Interviewer: How does a nanobody grip a surface where acidic side chains crowd beside exposed strands and glycine-rich loops? That is the problem posed by this bacterial PepSY domain-containing protein.

The target sequence is: MSDSDTSSDNKVTRSNVIDKVEAYEGHPLDTDTYTFKEPEQNEDGDWGFSILDKEGNLEGSYIVTSDGEVTKYDENGGEIE

The starting nanobody is: DVQLQESGGGLVQAGGSLRLSCAASGSVRRLKSMGWWRQAPGKEREFVARILYRITTILADSVKGRFTISIDSAENTLALQMNRLKPEDTAVYYCFAEGSGKYWGQGTQVTVSS

Predicted starting complex, target first:
Amino acid sequence: MSDSDTSSDNKVTRSNVIDKVEAYEGHPLDTDTYTFKEPEQNEDGDWGFSILDKEGNLEGSYIVTSDGEVTKYDENGGEIE
Amino acid sequence: DVQLQESGGGLVQAGGSLRLSCAASGSVRRLKSMGWWRQAPGKEREFVARILYRITTILADSVKGRFTISIDSAENTLALQMNRLKPEDTAVYYCFAEGSGKYWGQGTQVTVSS
């Protein structure tokens, strides 16, 4: 239990990954227009989830690396920004 | 450096299935994405499917519902399961990976006869 106060606050977890993405976007995610799938984590601690329209078509995806860097991808997996 | 080796191509009748595999070796832990592109004769290479960070899968509209992409982390092997194949799926299929650089396999031919 360690966790150091600072390190723990910086870890990306299931409970904060959406907050990291919303900070990146500068606004809350628009769940009325889109469906955002449940975030999943790989073995390196990175997180990802898809953005779908309400008909289930992929609009894009987010990846949040374990150190908190957010990248958005288009519907073909091309990096946006 | 990453090396990619594809296998599993072949001839199949329309409606059938094939499973392509791509074994990755080298500096695979730093890969950001792996996927498949294909090129039919006389056409430009087109995106088929990709998985980002071993988490998020993306499929082109023309193959959604028919193709599935997956990765076996223990063997660093990417697979593309192709079901309900159509003659329009005939192409050379290339494995692709991206990390510190971009890497392509040599391609494997898939031919779907009617």
């Amino acid at each position: 239990m360690s966790d150091s106060d600072t390190s723990s606050d910086n870890k990306v977890t299931r409970s904060n990954v959406i907050d990291k993405v919303e900070a990146y976007e500068g606004h809350p995610l628009d769940t009325d227009t889109y469906t955002f799938k449940e975030p999943e984590q790989n073995e390196d601690g990175d997180w990802g989830f898809s953005i779908l329209d309400k008909e289930g078509n992929l609009e894009g995806s987010y990846i949040v690396t374990s150190d908190g860097e957010v990248t958005k991808y288009d519907e073909n997996g091309g990096e946006i920004e | 450096d990453v090396q990619l080796q594809e296998s599993g191509g072949g001839l199949v009748q329309a409606g059938g299935s094939l499973r392509l595999s791509c074994a990755a070796s080298g500096s695979v832990r730093r890969l950001k994405s792996m996927g498949w592109w294909r090129q039919a004769p006389g056409k430009e290479r087109e995106f088929v499917a990709r998985i980002l960070y071993r988490i998020t899968t993306i499929l082109a509209d023309s193959v959604k519902g028919r193709f599935t992409i997956s990765i076996d982390s223990a063997e660093n092997t990417l697979a593309l399961q192709m079901n309900r194949l159509k003659p329009e799926d005939t192409a050379v299929y290339y494995c692709f990976a991206e990390g510190s650089g971009k890497y392509w396999g040599q391609g494997t031919q898939v031919t779907v006869s009617s």

Designer: It has to match both charge and shape. Initially, binder R29 in CDR1 and R54 in CDR2 form salt bridges with target D44, while much of CDR2 lies against the strands and a neighbouring loop. All structures and binding effects here are computed, not measured. Numbering runs sequentially along each chain rather than by an antibody scheme. Each trial builds on, and is compared with, the incumbent, the best design so far.

Interviewer: True or false: R50Y+I55L+I58L would boost the binder's affinity.

Designer: False; predicted affinity falls sharply. In the incumbent's CDR2, R50 hydrogen-bonds to the backbone of target G77, I55 rests against target E40, Q41, N42, W47 and G48, and I58 meets target L58 and N76. The variant has no reliable modelled placement, and no single mutation can be blamed.

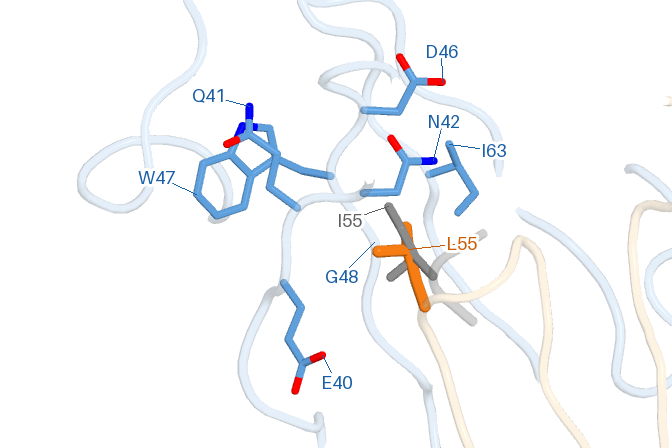
I55L is shown with target E40, Q41, N42, W47 and G48, with the old side chain gray, the new one orange and the target blue. Throughout, dashed lines are the polar contacts of just the one model drawn; the text goes by what most predictions agree on, which may be fewer bonds.

Interviewer: How does Y53N affect the thermodynamic favourability of binding?

Designer: It is predicted to drop greatly. Binder Y53, in CDR2, lies against target D46 and I63, and its backbone hydrogen-bonds to target N42. Asparagine yields no convincing complex, perhaps because a small amide replaces the ring's packing poorly.

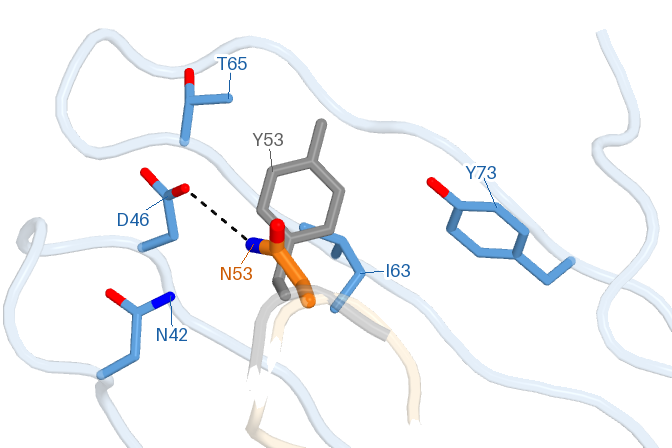
Y53N is shown with target N42, D46, I63, T65 and Y73.

Interviewer: Does G99R reduce affinity?

Designer: No, predicted affinity increases, and G99R joins the incumbent. Neither residue at this CDR3 position touches the target steadily. Elsewhere, binder R30 gains salt bridges to target D44 and D46, and binder R50 gains a hydrogen bond to the target's N76 backbone, while binder S73 loses one to target E43. The benefit appears indirect.

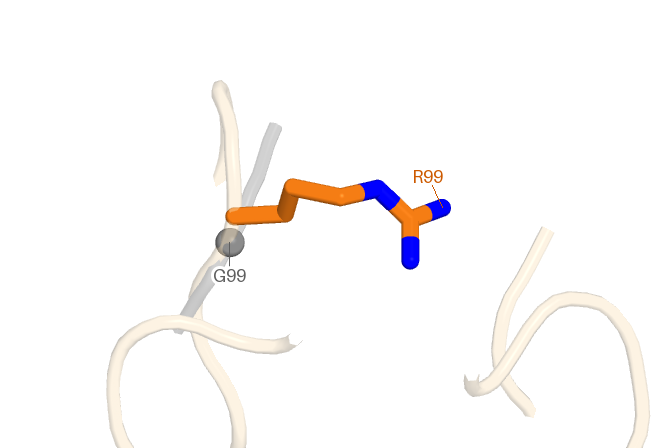
G99R is shown with no target residue near enough to draw.

Interviewer: Should R30G+R50S+I55T be considered a gain-of-binding variant?

Designer: No, it loses much of its predicted binding and has no dependable pose. It removes the CDR1 arginine paired with target D44 and D46, shortens the side chain reaching target N76 and G77, and puts a hydroxyl where binder I55 meets the strands. Any of these could matter.

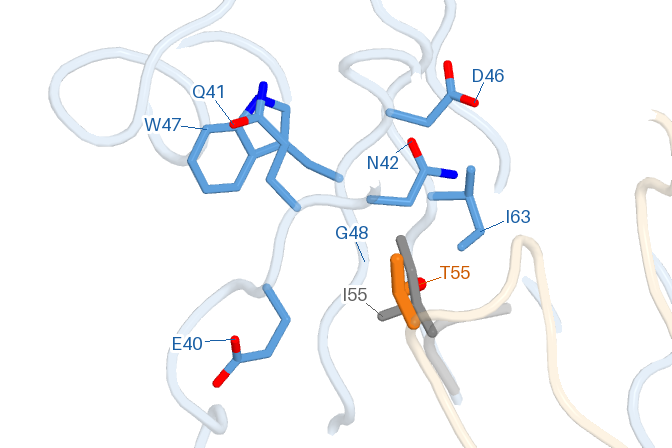
I55T is shown with target E40, Q41, N42, W47 and G48.

Interviewer: Would passing over R50S alone mean missing a better binder?

Designer: No, predicted binding declines. Arginine donates hydrogen bonds to the backbone of target N76 and G77, whereas serine only grazes G77. It is probably too short to bond with that loop.

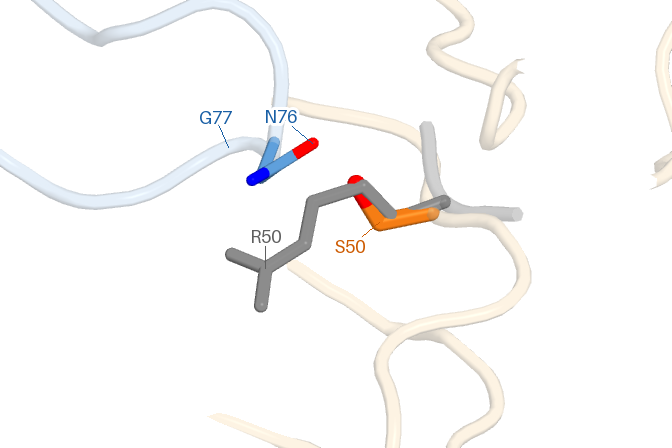
R50S is shown with target N76 and G77.

Interviewer: True or false: R30N+Y53V+I55T would raise affinity.

Designer: False; computed affinity drops steeply, with no trustworthy pose. The binder gives up a charge facing target D44 and D46, a ring against target I63, and some nonpolar surface against target W47 and G48. Their separate costs are unresolved.

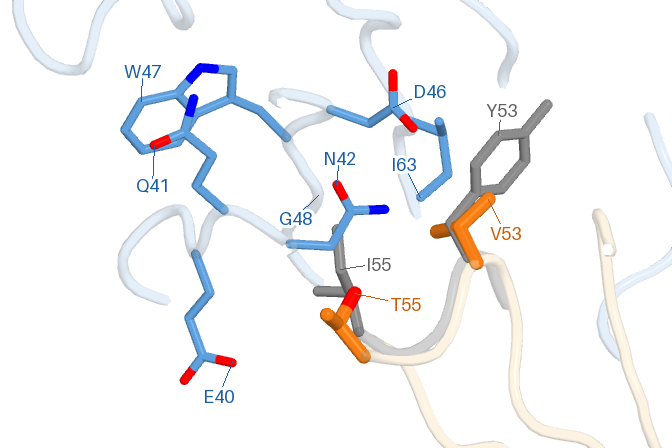
Y53V+I55T is laid onto the earlier design's pose beside target N42, D46, W47, G48 and I63.

Interviewer: What does Y53F do to the favourability of binding?

Designer: It goes far down in the prediction. Only a hydroxyl is removed, yet the pose shifts. Phenylalanine still touches target D46 and I63 and spreads onto E40, Q41, N42, W47 and G48, but its backbone no longer bonds to N42. Binder R29 and L31 gain contacts, while binder R30 loses its bridge to target D46 and binder R50 its bond to target N76. The hydroxyl may favor the original seating.

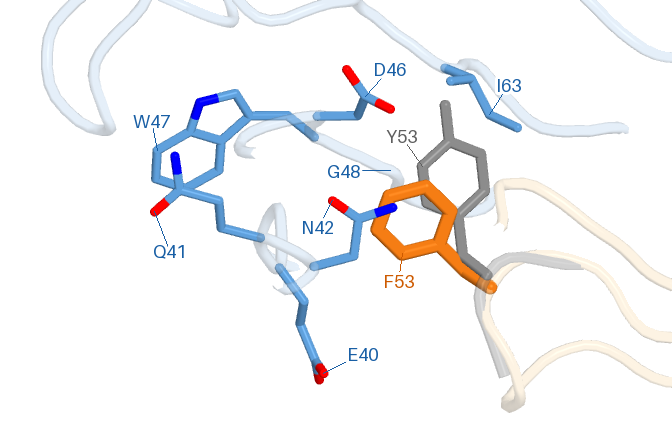
Y53F is shown with the old binder laid onto the new pose, beside target E40, N42, D46, W47 and I63.

Interviewer: Does R30F+L52I+Y53M weaken binding?

Designer: Yes, predicted affinity decreases greatly, and no credible complex emerges. Phenylalanine cannot replace binder R30's salt bridges, isoleucine changes the branching where binder L52 meets target Y73, and methionine trades binder Y53's rigid ring for a flexible chain. Each is a plausible contributor.

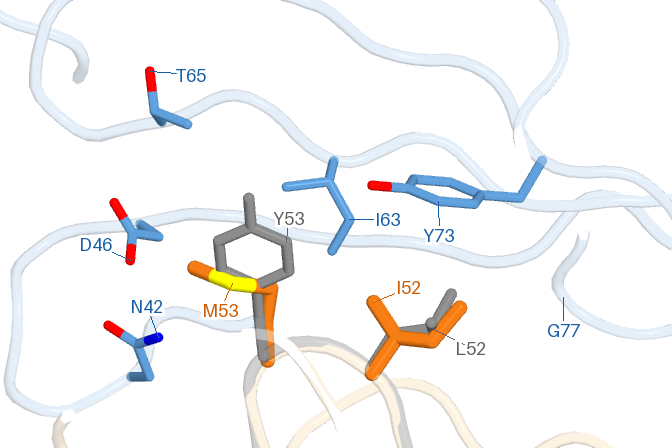
L52I+Y53M is laid onto the earlier design's pose beside target N42, D46, I63 and Y73.

Interviewer: Does R54Y count as a gain-of-binding mutation?

Designer: No, it suffers a large predicted loss. In the incumbent, binder R54 forms a salt bridge with target E43. The tyrosine variant cannot be placed with confidence, which suggests that this acidic loop prefers a positive partner.

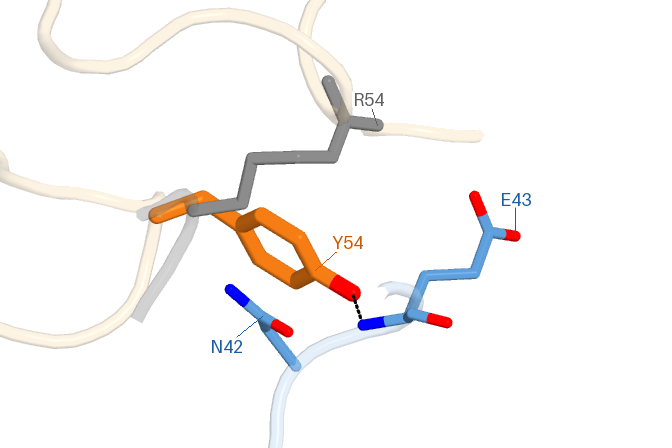
R54Y is shown with target N42 and E43.

Interviewer: If I drop K32T+T56I from the panel, do I miss a better binder?

Designer: Yes, it is predicted to bind better, and both mutations enter the incumbent. Binder T56, in CDR2, only brushes the strands, whereas isoleucine settles against target G48, F49 and S61. Added nonpolar packing is a likely explanation. Binder position 32, in CDR1, has no steady contact before or after, but its contribution cannot be excluded.

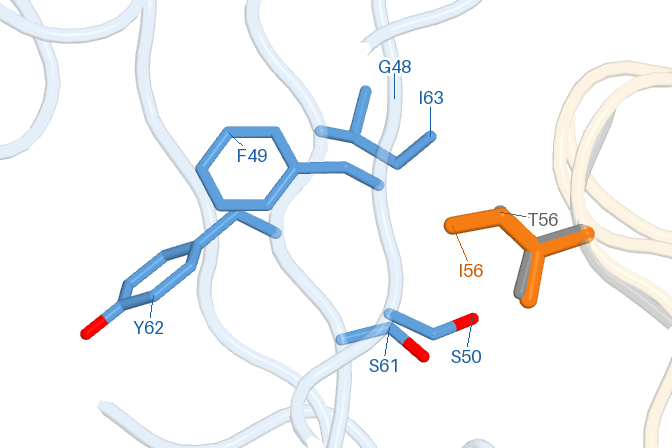
T56I is shown with target G48, F49, S50, S61, Y62 and I63.

Interviewer: True or false: R30W+R50E would improve affinity.

Designer: False; modelled affinity falls a long way, leaving the pose uncertain. Tryptophan cannot keep binder R30's salt bridge with target D46. Glutamate cannot donate binder R50's hydrogen bonds to target N76 and G77, and its charge may be repelled by this acidic protein.

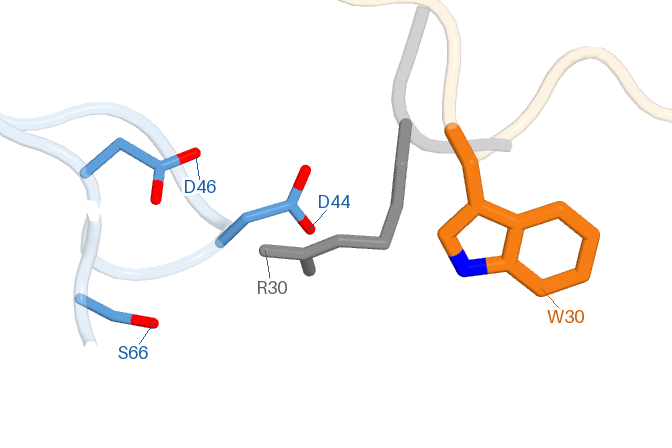
R30W is laid onto the earlier design's pose beside target D44, D46 and S66.

Interviewer: How does the favourability of binding respond to L52Y+I58D?

Designer: It is predicted to fall heavily, with no reliable arrangement. Binder L52 sits against target Y73, and binder I58 against target L58 and N76. Tyrosine may crowd the first site, and aspartate may bury a charge at the second.

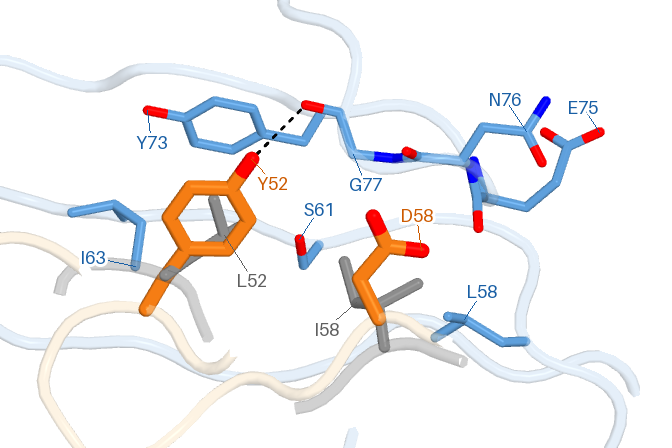
L52Y+I58D is shown with target L58, Y73, E75, N76 and G77.

Interviewer: Does R54K+I56Q lower affinity?

Designer: Yes, by a wide predicted margin. Binder R54 now bridges target E43 and D44, but lysine keeps only E43. Glutamine exchanges isoleucine's packing for hydrogen bonds to target S50 and S61, which may not repay the cost of shedding water. Binder R50 and I55 also lose some contacts.

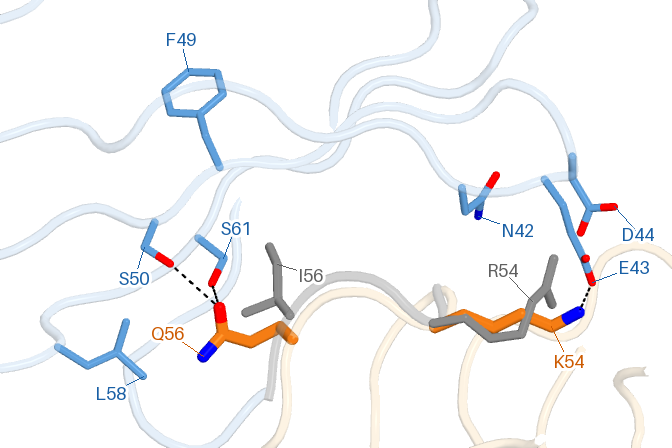
R54K+I56Q is shown with target E43, D44, F49, S50 and S61.

Interviewer: Is R30K+L52W+I58T a gain-of-binding variant?

Designer: No, computed binding is far weaker, and the pose is unresolved. Lysine retains the charge near target D46 but changes its geometry, tryptophan adds bulk by target Y73, and threonine offers less hydrocarbon to target L58. The trial does not separate these effects.

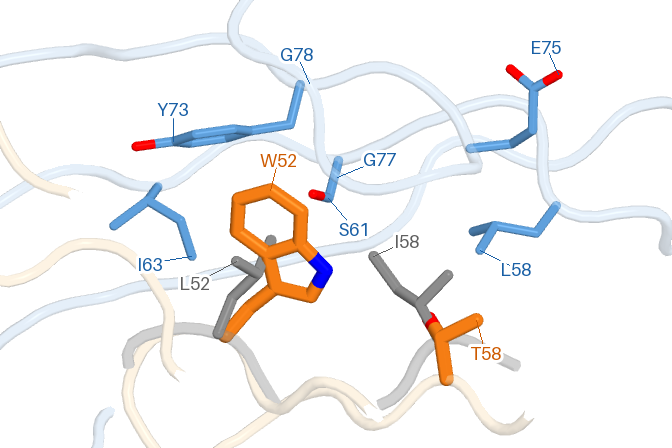
L52W+I58T is shown with target L58, I63, Y73, E75 and G77.

Interviewer: Would leaving out L31F+M34L+S100G mean missing a better binder?

Designer: Yes, predicted binding improves, and all three are carried forward. Binder positions 31 and 34 in CDR1 and 100 in CDR3 make no steady target contact in either form. Binder R29 gains a salt bridge with target E43, while binder R30 stops resting on target D44. The loops may settle differently, but the contacts do not clearly explain the gain.

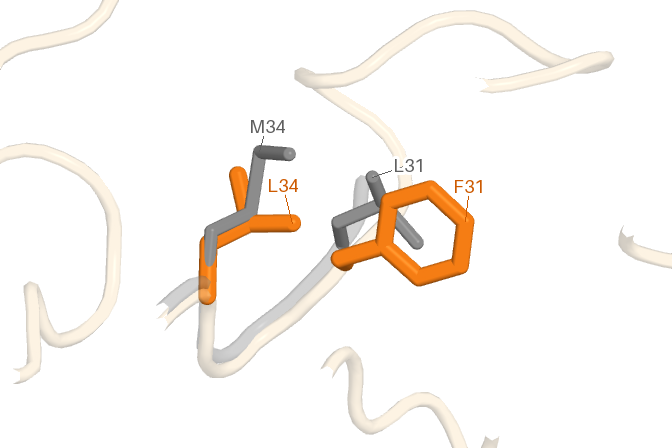
L31F+M34L is shown with no target residue near enough to draw.

Interviewer: True or false: I56L would boost affinity.

Designer: False; predicted affinity stays about level, so the incumbent keeps isoleucine. Leucine still covers target G48 and F49, and touches I63 instead of S61. This patch seems to accept either hydrocarbon shape.

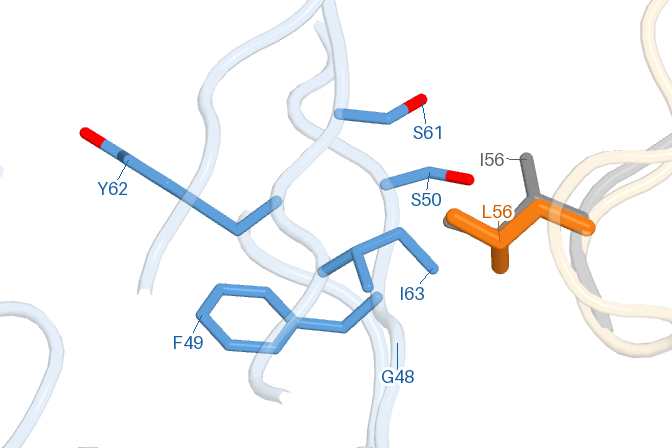
I56L is shown with target G48, F49, S61 and I63.

Interviewer: How is the favourability of binding affected by I56N?

Designer: It goes down sharply in the prediction. Asparagine stays against target G48 and hydrogen-bonds to S61 and the Y62 backbone, but gives up packing against F49 and S61. Binder I55 also loses touch with target Q41. The new polar bonds appear to be a poor trade for nonpolar contact.

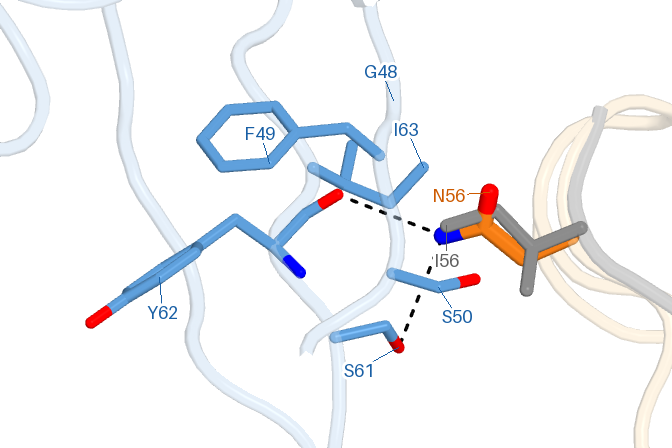
I56N is shown with target G48, F49, S61 and Y62.

Interviewer: Does R50N+Y53T reduce affinity?

Designer: Yes, predicted affinity decreases. Asparagine touches target N76 without arginine's bonds to the loop backbone. Threonine keeps the backbone bond to target N42 but loses the ring's contacts with D46, I63 and T65. Binder I55, I56 and I58 each lose some packing, though new bonds from binder S33 and E98 to the backbone of target G77 and E79, respectively, may cushion the loss.

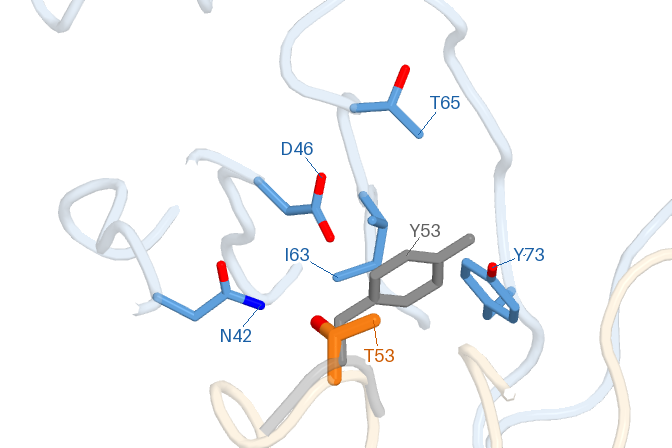
Y53T is shown with target N42, D46, I63, T65 and Y73.

Interviewer: Which design is best overall?

Designer: The incumbent carrying L31F+K32T+M34L+T56I+G99R+S100G. It is predicted to bind far better than the start, with a confidently modelled interface.

Its sequence is: DVQLQESGGGLVQAGGSLRLSCAASGSVRRFTSLGWWRQAPGKEREFVARILYRIITILADSVKGRFTISIDSAENTLALQMNRLKPEDTAVYYCFAERGGKYWGQGTQVTVSS

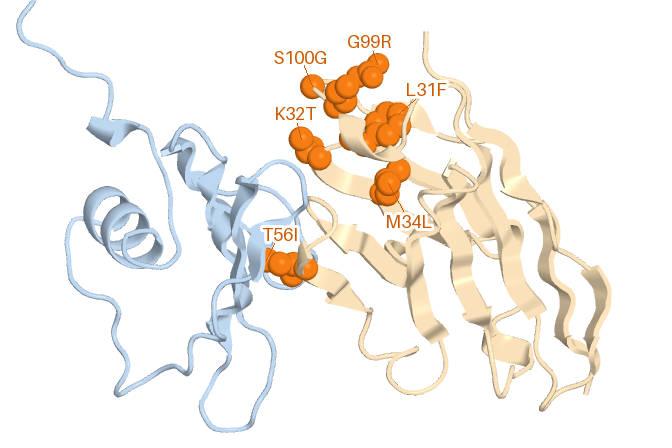
The final complex shows the target in pale blue and the binder in pale orange, with side chains that differ from the start as orange spheres.

Interviewer: So what does this target want from a binder?

Designer: The predictions favor a closely packed CDR2 flanked by arginines. Binder R29 and R54 pair with the target's acidic E43 and D44 loop, and binder R50 supplies a long hydrogen-bond donor for the backbone of target N76 and G77. Binder position 53 favors tyrosine, hydroxyl included, over target D46, I63 and T65. Binder position 56 favors isoleucine or leucine against target G48 and F49.

The predictions also support keeping the binder's aliphatic L52, I55 and I58, along with R30, although these change only in combinations. They disfavor removing the interface arginines, replacing Y53 even with phenylalanine, and putting an amide at 56. They leave more room for change at CDR1 and CDR3 positions that make no steady contact with the target.